The target is thymidine kinase from Hexamitinae.

Target sequence: MVILSGGNIQLILGPMFSGKSTELIRRIRKYRAAKRSVLVVKFAADTRYSADQLSTHDMMGLPAVQASRLADVIHLVDATIDVVAIDEGQFYPDLVEHAEALANAGKTVLVTALDGNFLRKPFDVIPPLCALADHVDKLSSVCYSCFQDAPFSARITNDTAEVVIGGADMYVACCRACWNAVQAQKAAE

Starting minibinder sequence: SKRMRELEKEFKKLLKEHGVTVEDVRKNLREFIKAGERTLSKFVRFVFRNKDGKAIPPRMFFNVFKNVFEFLDFLKYMFGDVDPDIDFQQLYRR

Backbone model:
Amino acid sequence: MVILSGGNIQLILGPMFSGKSTELIRRIRKYRAAKRSVLVVKFAADTRYSADQLSTHDMMGLPAVQASRLADVIHLVDATIDVVAIDEGQFYPDLVEHAEALANAGKTVLVTALDGNFLRKPFDVIPPLCALADHVDKLSSVCYSCFQDAPFSARITNDTAEVVIGGADMYVACCRACWNAVQAQKAAE
Amino acid sequence: SKRMRELEKEFKKLLKEHGVTVEDVRKNLREFIKAGERTLSKFVRFVFRNKDGKAIPPRMFFNVFKNVFEFLDFLKYMFGDVDPDIDFQQLYRR
Repeated sequence: MVILSGGNIQLILGPMFSGKSTELIRRIRKYRAAKRSVLVVKFAADTRYSADQLSTHDMMGLPAVQASRLADVIHLVDATIDVVAIDEGQFYPDLVEHAEALANAGKTVLVTALDGNFLRKPFDVIPPLCALADHVDKLSSVCYSCFQDAPFSARITNDTAEVVIGGADMYVACCRACWNAVQAQKAAE
Repeated sequence: SKRMRELEKEFKKLLKEHGVTVEDVRKNLREFIKAGERTLSKFVRFVFRNKDGKAIPPRMFFNVFKNVFEFLDFLKYMFGDVDPDIDFQQLYRR
């Protein structure tokens, strides 16, 4: 991890269960130990959520504001805020615009995001943000099947229940070989 | 259970083959918890190290455990007494 001075964008990518949020918290704690104020933003897509209502949600013991668009919380970033930490950045359609503006205004912008979905397709806002980021880390998880480094998300059917039909889908992390095996199994079903 | 006792035997054999003792694992686990680490990737690289710092390659657990979820259940069985508040399932679901 690198603590950068001046405005910058630090992007933490990886599959589900790669510890992106844990790494975000570690960086937040380091900035706070250095006396920097941090605003933490978490995604909220509740249909009852409105732009004029904000809620706080703990992220492993850290207070956070919830938003569905960064525009709804950008007003909270005033001269007293040094760092803006955005968890699950892939869900904000306005991510690139606001991250760039905040960095150009001298803020440190920390963003965690899935780089690819469970089909290894990119989330639209992430490739453009990678081009603007001062630093990018891609984390790996542990492959659910073979325990090797797992850079990919996969969706499997967890049919371990005693019910004949209808296991709930679940997400796991996979290495390349196991990801391909999951796709091949689903195609054969 | 019978499965957990079988896994314990195979797990201990794996540890021995790599020069890691169960006490090494317990000590490293206490350090992992104290450090506030929360990810399975860091867990497997840190906890299963011998005194020289050499970790068991994560792929070797494939020879013992059916998958990560069985591994996490085993950790609770074998090491749940180290810290009763630890939830090993959260290492992967976070």

All structures and outcomes here are computed predictions, not experimental measurements.

Design 1 makes two mutations in the starting binder, the first baseline: Y to F at position 92 and R to K at position 94. Y92, in helix 6, rests on target F17 and hydrogen bonds to the backbone of target A173, while the terminal R94 lies against target M60. In the predictions, the pair appears to compromise binding. The variant cannot be placed reliably on the target. Losing the tyrosine hydroxyl is a possible cause, but the mutations are not separated.

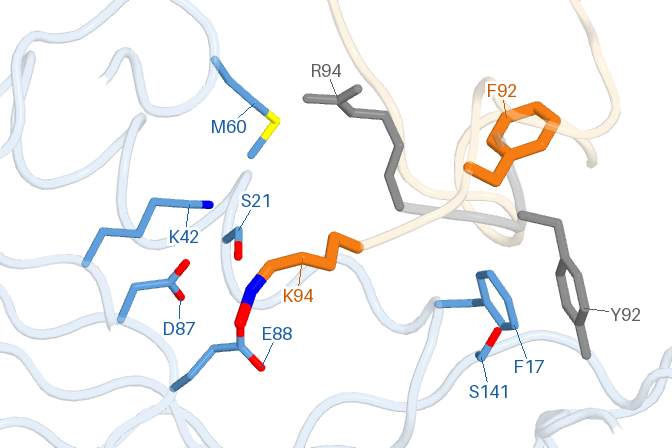
Y to F at position 92 and R to K at position 94, with old side chains gray, new ones orange and target residues, including F17 and M60, blue. Throughout, dashed lines are the polar contacts of just the one model drawn; a bond that most other predictions lack is treated as absent in the text.

Design 2 changes R to V at position 94, removing the side chain that meets target M60. The binder is predicted to grip about as tightly as the baseline, which stays. V94 only grazes target F17, S18, G19 and T22, and binder R59 leaves target Q148. The arginine seems dispensable.

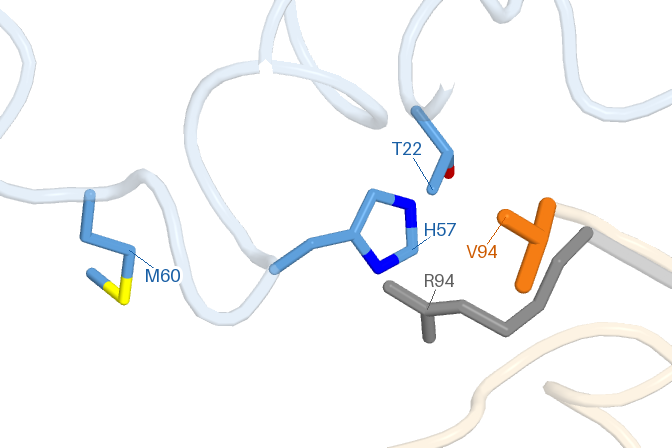
R to V at position 94, with target T22, H57 and M60.

Design 3 combines R to T at position 38 with Y to F at position 92. Loop residue R38 touches target T22 and M60, and Y92 meets target F17 and A173. Relative to the baseline, this design is expected to bind worse. No dependable complex emerges. Sharing F92 with design 1 casts more suspicion on the missing hydroxyl, without proving it responsible.

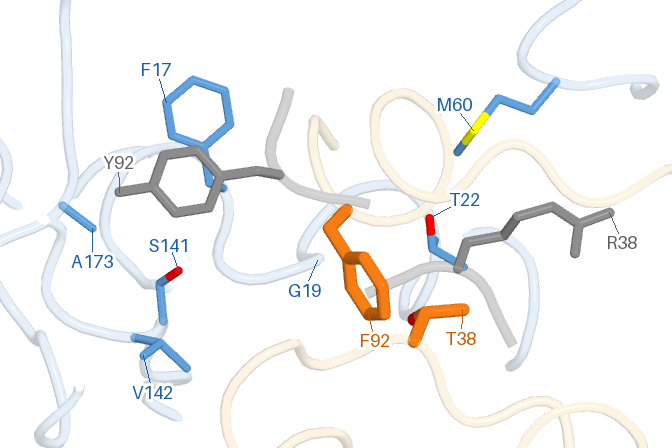
R to T at position 38 and Y to F at position 92, with target F17, T22, M60 and A173.

Design 4 tries R to P at position 59 and Y to W at position 92. R59, in helix 4, leans on target Q148, and Y92 spans target F17 and A173. The mutations leave a weaker predicted binder. Its placement is uncertain. Proline may disturb the helix, and tryptophan cannot put a hydrogen bond donor where tyrosine does, so either could be at fault.

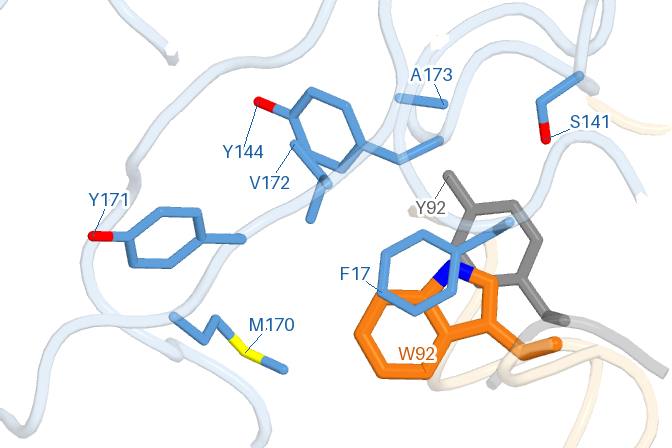
Y to W at position 92, with target F17, V172 and A173.

Design 5 changes L to R at position 40, in helix 3, where the leucine sits against target V142. With this mutation, the modelled binder holds the target far more loosely. There is no trustworthy binding mode to inspect, but a long, charged side chain is probably a poor partner for the nonpolar valine.

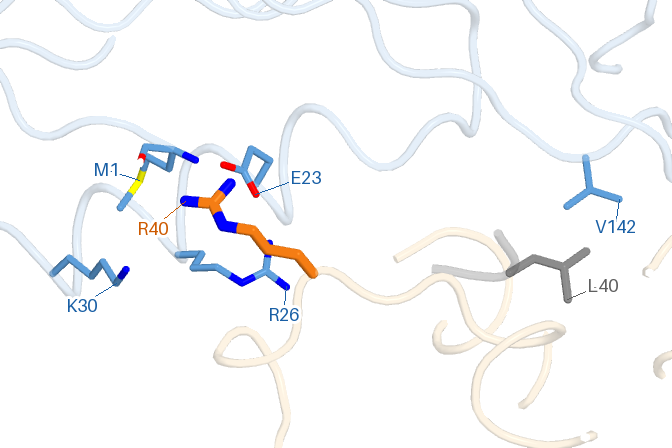
L to R at position 40, laid onto the baseline pose, with target E23, R26 and V142.

Design 6 pairs E to Q at position 37 with F to Y at position 61. Loop residue E37 brushes target R26, and F61, in helix 4, presses on target F147. By the calculations, the pair appears to weaken binding. The complex is too uncertain for contacts to explain why. A hydroxyl in an aromatic cluster or a lost negative charge near arginine might each be costly.

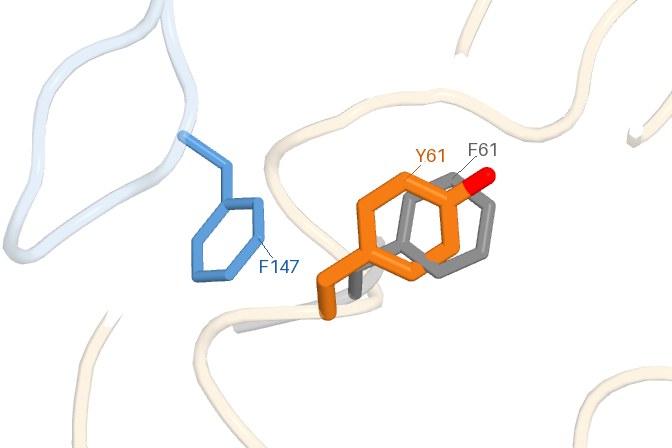
F to Y at position 61, with target F147.

Design 7 changes R to N at position 94, again replacing the residue beside target M60. Once the mutation is made, the binder is predicted to grip more tightly, and it becomes the baseline. N94 forms a backbone-to-backbone hydrogen bond with target G19, and binder F69 gains contact with target Y144. Since valine gives no such gain, the benefit may lie in how asparagine settles the chain end, beyond simply removing arginine.

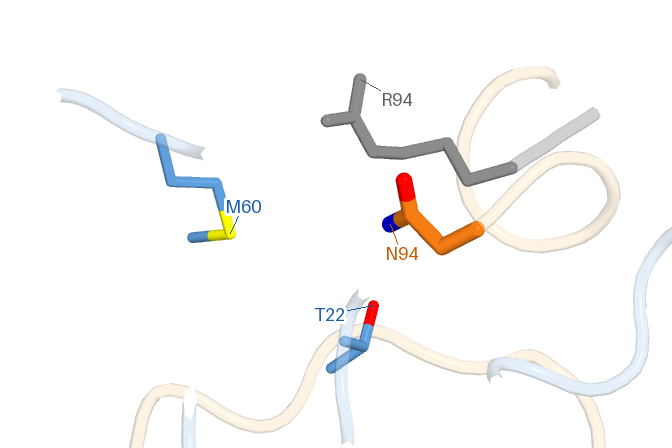
R to N at position 94, with target T22 and M60.

Design 8 alters helix 3 with L to I at position 40 and S to K at position 41. L40 contacts target V142, while S41 hardly reaches target S140 and V142. Relative to the baseline, the pair is expected to bind better, and both mutations carry forward. I40 keeps the valine contact and K41 hydrogen bonds to target S140. The reach of lysine is a plausible reason, though isoleucine may contribute too.

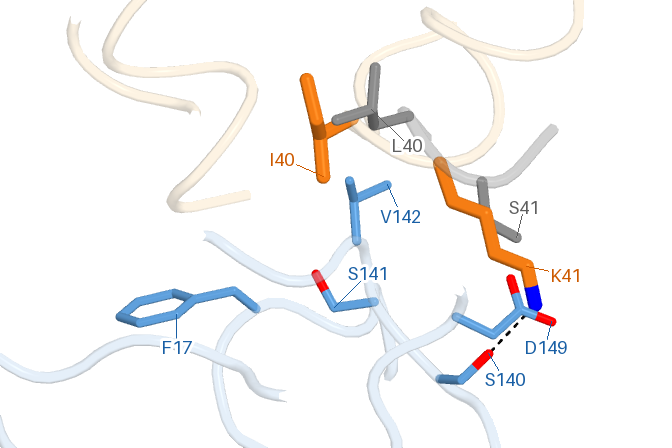
L to I at position 40 and S to K at position 41, with target S140, V142 and D149.

Design 9 makes K to Y at position 41 and R to E at position 45. K41 hydrogen bonds to target S140, and R45, a helical turn along, forms a salt bridge with target D149. The result is a weaker binder in the model. Y41 lies across target S140, S141, V142 and D149, hydrogen bonding to the last, but E45 finds no lasting partner. Giving up two positive charges near the aspartate likely outweighs the added packing.

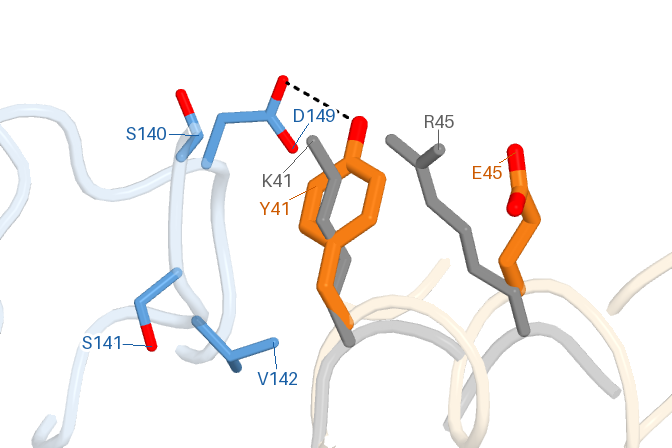
K to Y at position 41 and R to E at position 45, with target S140, S141, V142 and D149.

Design 10 changes I to K at position 40, the residue resting on target V142. This variant is computed to bind far more loosely. No reliable arrangement is found. Together with the arginine result, this suggests that the site needs a hydrophobic side chain and rejects a positive charge.

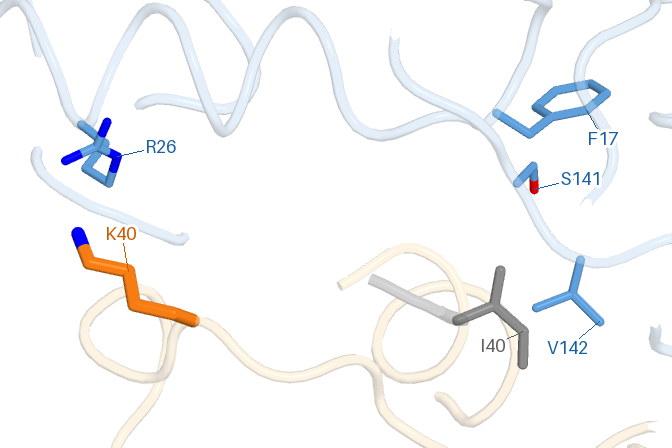
I to K at position 40, laid onto the baseline pose, with target F17, R26 and V142.

Design 11 introduces K to E at position 42 and F to E at position 62. K42, in helix 3, has no stable contact, though it lies near the like-charged target R26 in the starting design. F62, in helix 4, covers target S145 and C146. In the predictions, the pair appears to boost binding, making this the baseline. E42 forms a salt bridge with target R26, and E62 still touches target C146. Elsewhere, binder K41 meets target V142, binder N67 hydrogen bonds to target Y144, and binder N94 gains a backbone hydrogen bond to target T22. The new charge pairing is an appealing explanation, although neither mutation is tested alone.

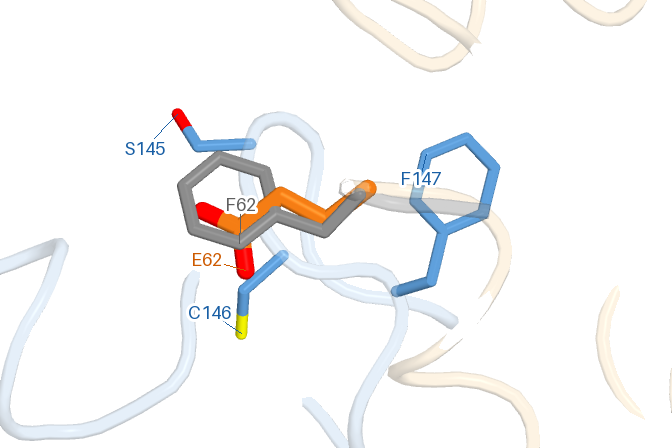
F to E at position 62, with target S145, C146 and F147.

Design 12 changes N to W at position 67, a loop residue that both touches and hydrogen bonds to target Y144. The binder is then predicted to grip more loosely than the baseline. W67 reaches target Y144, I156 and M170 but lacks that bond. Binder T39 gains target G19, while binder K41, F69 and N94 lose their links to target V142, Y144 and T22, respectively. Extra bulk seems a poor trade for the polar fit.

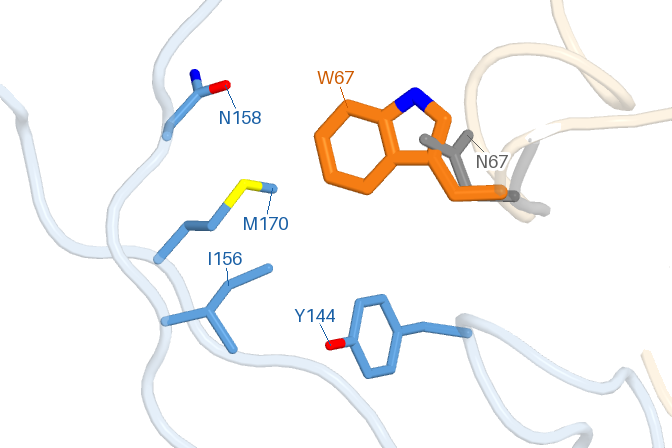
N to W at position 67, with target Y144, I156 and M170.

Design 13 combines K to Q at position 41 with F to Y at position 65. K41 engages target S140 and V142 and now forms a salt bridge with target D149, while loop residue F65 lies on target F147. Relative to the baseline, the pair is expected to bind worse. Q41 hydrogen bonds to target D149 and the backbone of target S140 and S141, and Y65 keeps the aromatic contact. Neutral bonds may not replace the salt bridge, or the added hydroxyl may be unwelcome.

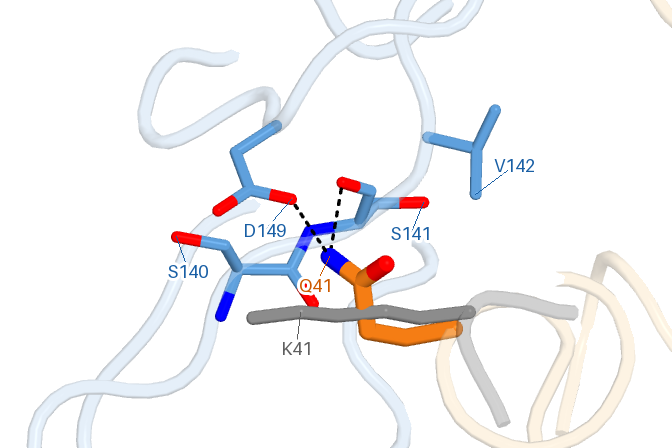
K to Q at position 41, with target S140, S141, V142 and D149.

Design 14 makes E to G at position 37 and E to K at position 62. E37 skims target R26, and E62 sits against target C146. The mutations leave an about equally good predicted binder and are not kept. K62 retains the cysteine contact. The backbone of binder G36 bonds to target R26 and binder R38 meets target T22 and M60, but binder K41 loses its salt bridge. These changes may cancel.

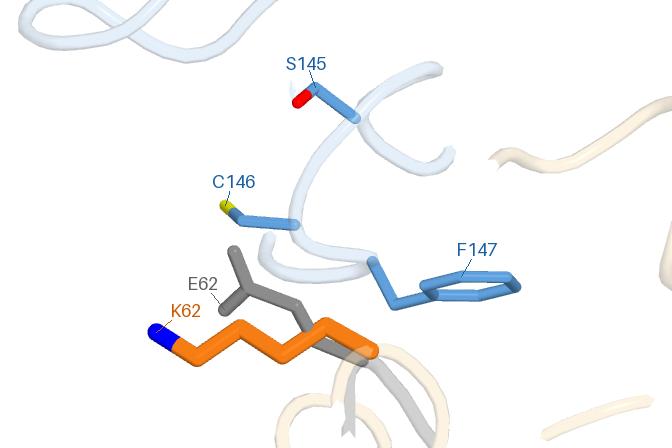
E to K at position 62, with target S145, C146 and F147.

Design 15 pairs R to F at position 59 with N to I at position 67. R59 contacts target Q148, and N67 hydrogen bonds to target Y144. With both mutations, the modelled binder holds far more loosely. Each new side chain touches the same partner, but the hydrogen bond is gone and the binder shifts, taking its T39, K41 and F69 off target T22, V142 and Y144, respectively. As in design 12, losing asparagine may unsettle the interface, though binder F59 could share the blame.

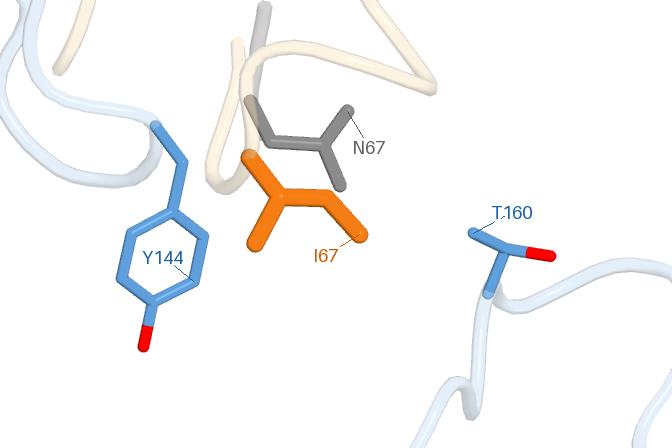
N to I at position 67, with target Y144 and T160.

Design 16 alters helix 5 with V to I at position 68 and F to Y at position 69. V68 touches target Y144 and F147, with a backbone-to-backbone bond to the former, and F69 lies on target Y144, M170 and V172. By the calculations, the pair appears neutral, so the baseline stands. I68 keeps its contacts and adds target V142, while Y69 loses target V172. Binder T39 gains target G19 and binder K41 leaves target V142. Packing seems redistributed without net benefit.

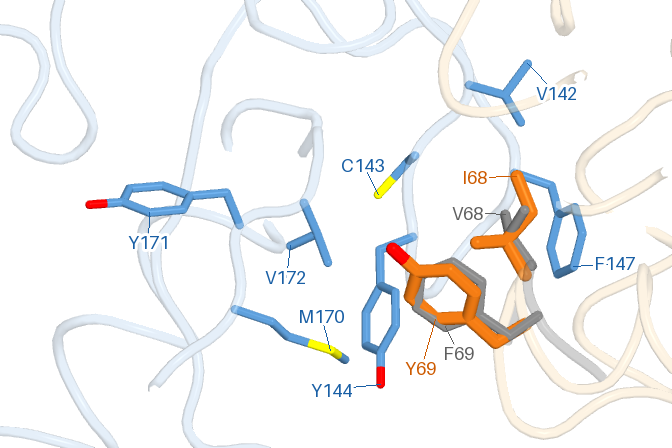
V to I at position 68 and F to Y at position 69, with target V142, Y144, F147, M170 and V172.

Design 17 makes I to L at position 40 and E to K at position 62, where the old residues touch target V142 and C146, respectively. The binder is predicted to grip about as tightly as the baseline, and neither mutation is kept. Both contacts persist, suggesting that position 40 accepts either aliphatic residue and position 62 either charge.

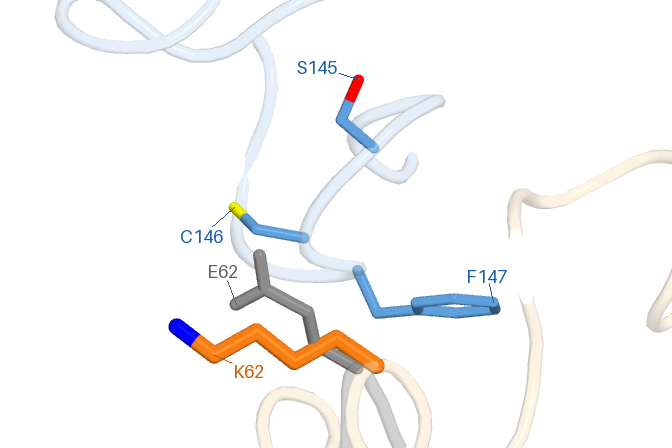
E to K at position 62, with target C146 and its neighbors S145 and F147.

The best overall is design 11, predicted to bind far better than the start. It carries L to I at position 40, S to K at position 41, K to E at position 42, F to E at position 62 and R to N at position 94.

Final sequence: SKRMRELEKEFKKLLKEHGVTVEDVRKNLREFIKAGERTIKEFVRFVFRNKDGKAIPPRMFENVFKNVFEFLDFLKYMFGDVDPDIDFQQLYRN

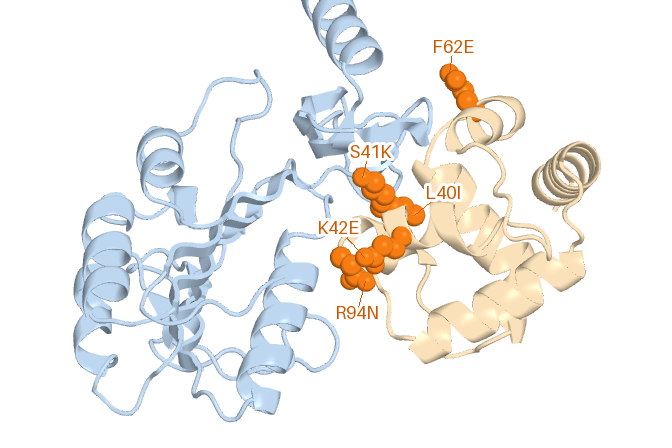
The final complex, with the target pale blue, the binder pale orange and side chains that differ from the start as orange spheres.

The predictions favor a hydrophobic center bordered by matched charges and hydrogen bonds. Binder position 40 needs a nonpolar residue such as I or L against target V142. Binder P58, F61, F65, V68 and F71 surround target F147, and binder F69 covers target Y144, M170 and V172. On helix 3, the favored pattern is positive at positions 41 and 45, facing target D149, and negative at 42, facing target R26, although that evidence comes from paired mutations. Asparagine is preferred at 67, bonding to target Y144, and at 94, near target G19 and T22. Tyrosine is best retained at 92, beside target F17 and A173, while position 62 tolerates either charge.

The predictions argue most clearly against a positive charge at position 40, and also against hydrophobic replacements at 67. Proline at 59 and tyrosine at 61 or 65 warrant caution, though each appears only alongside another mutation.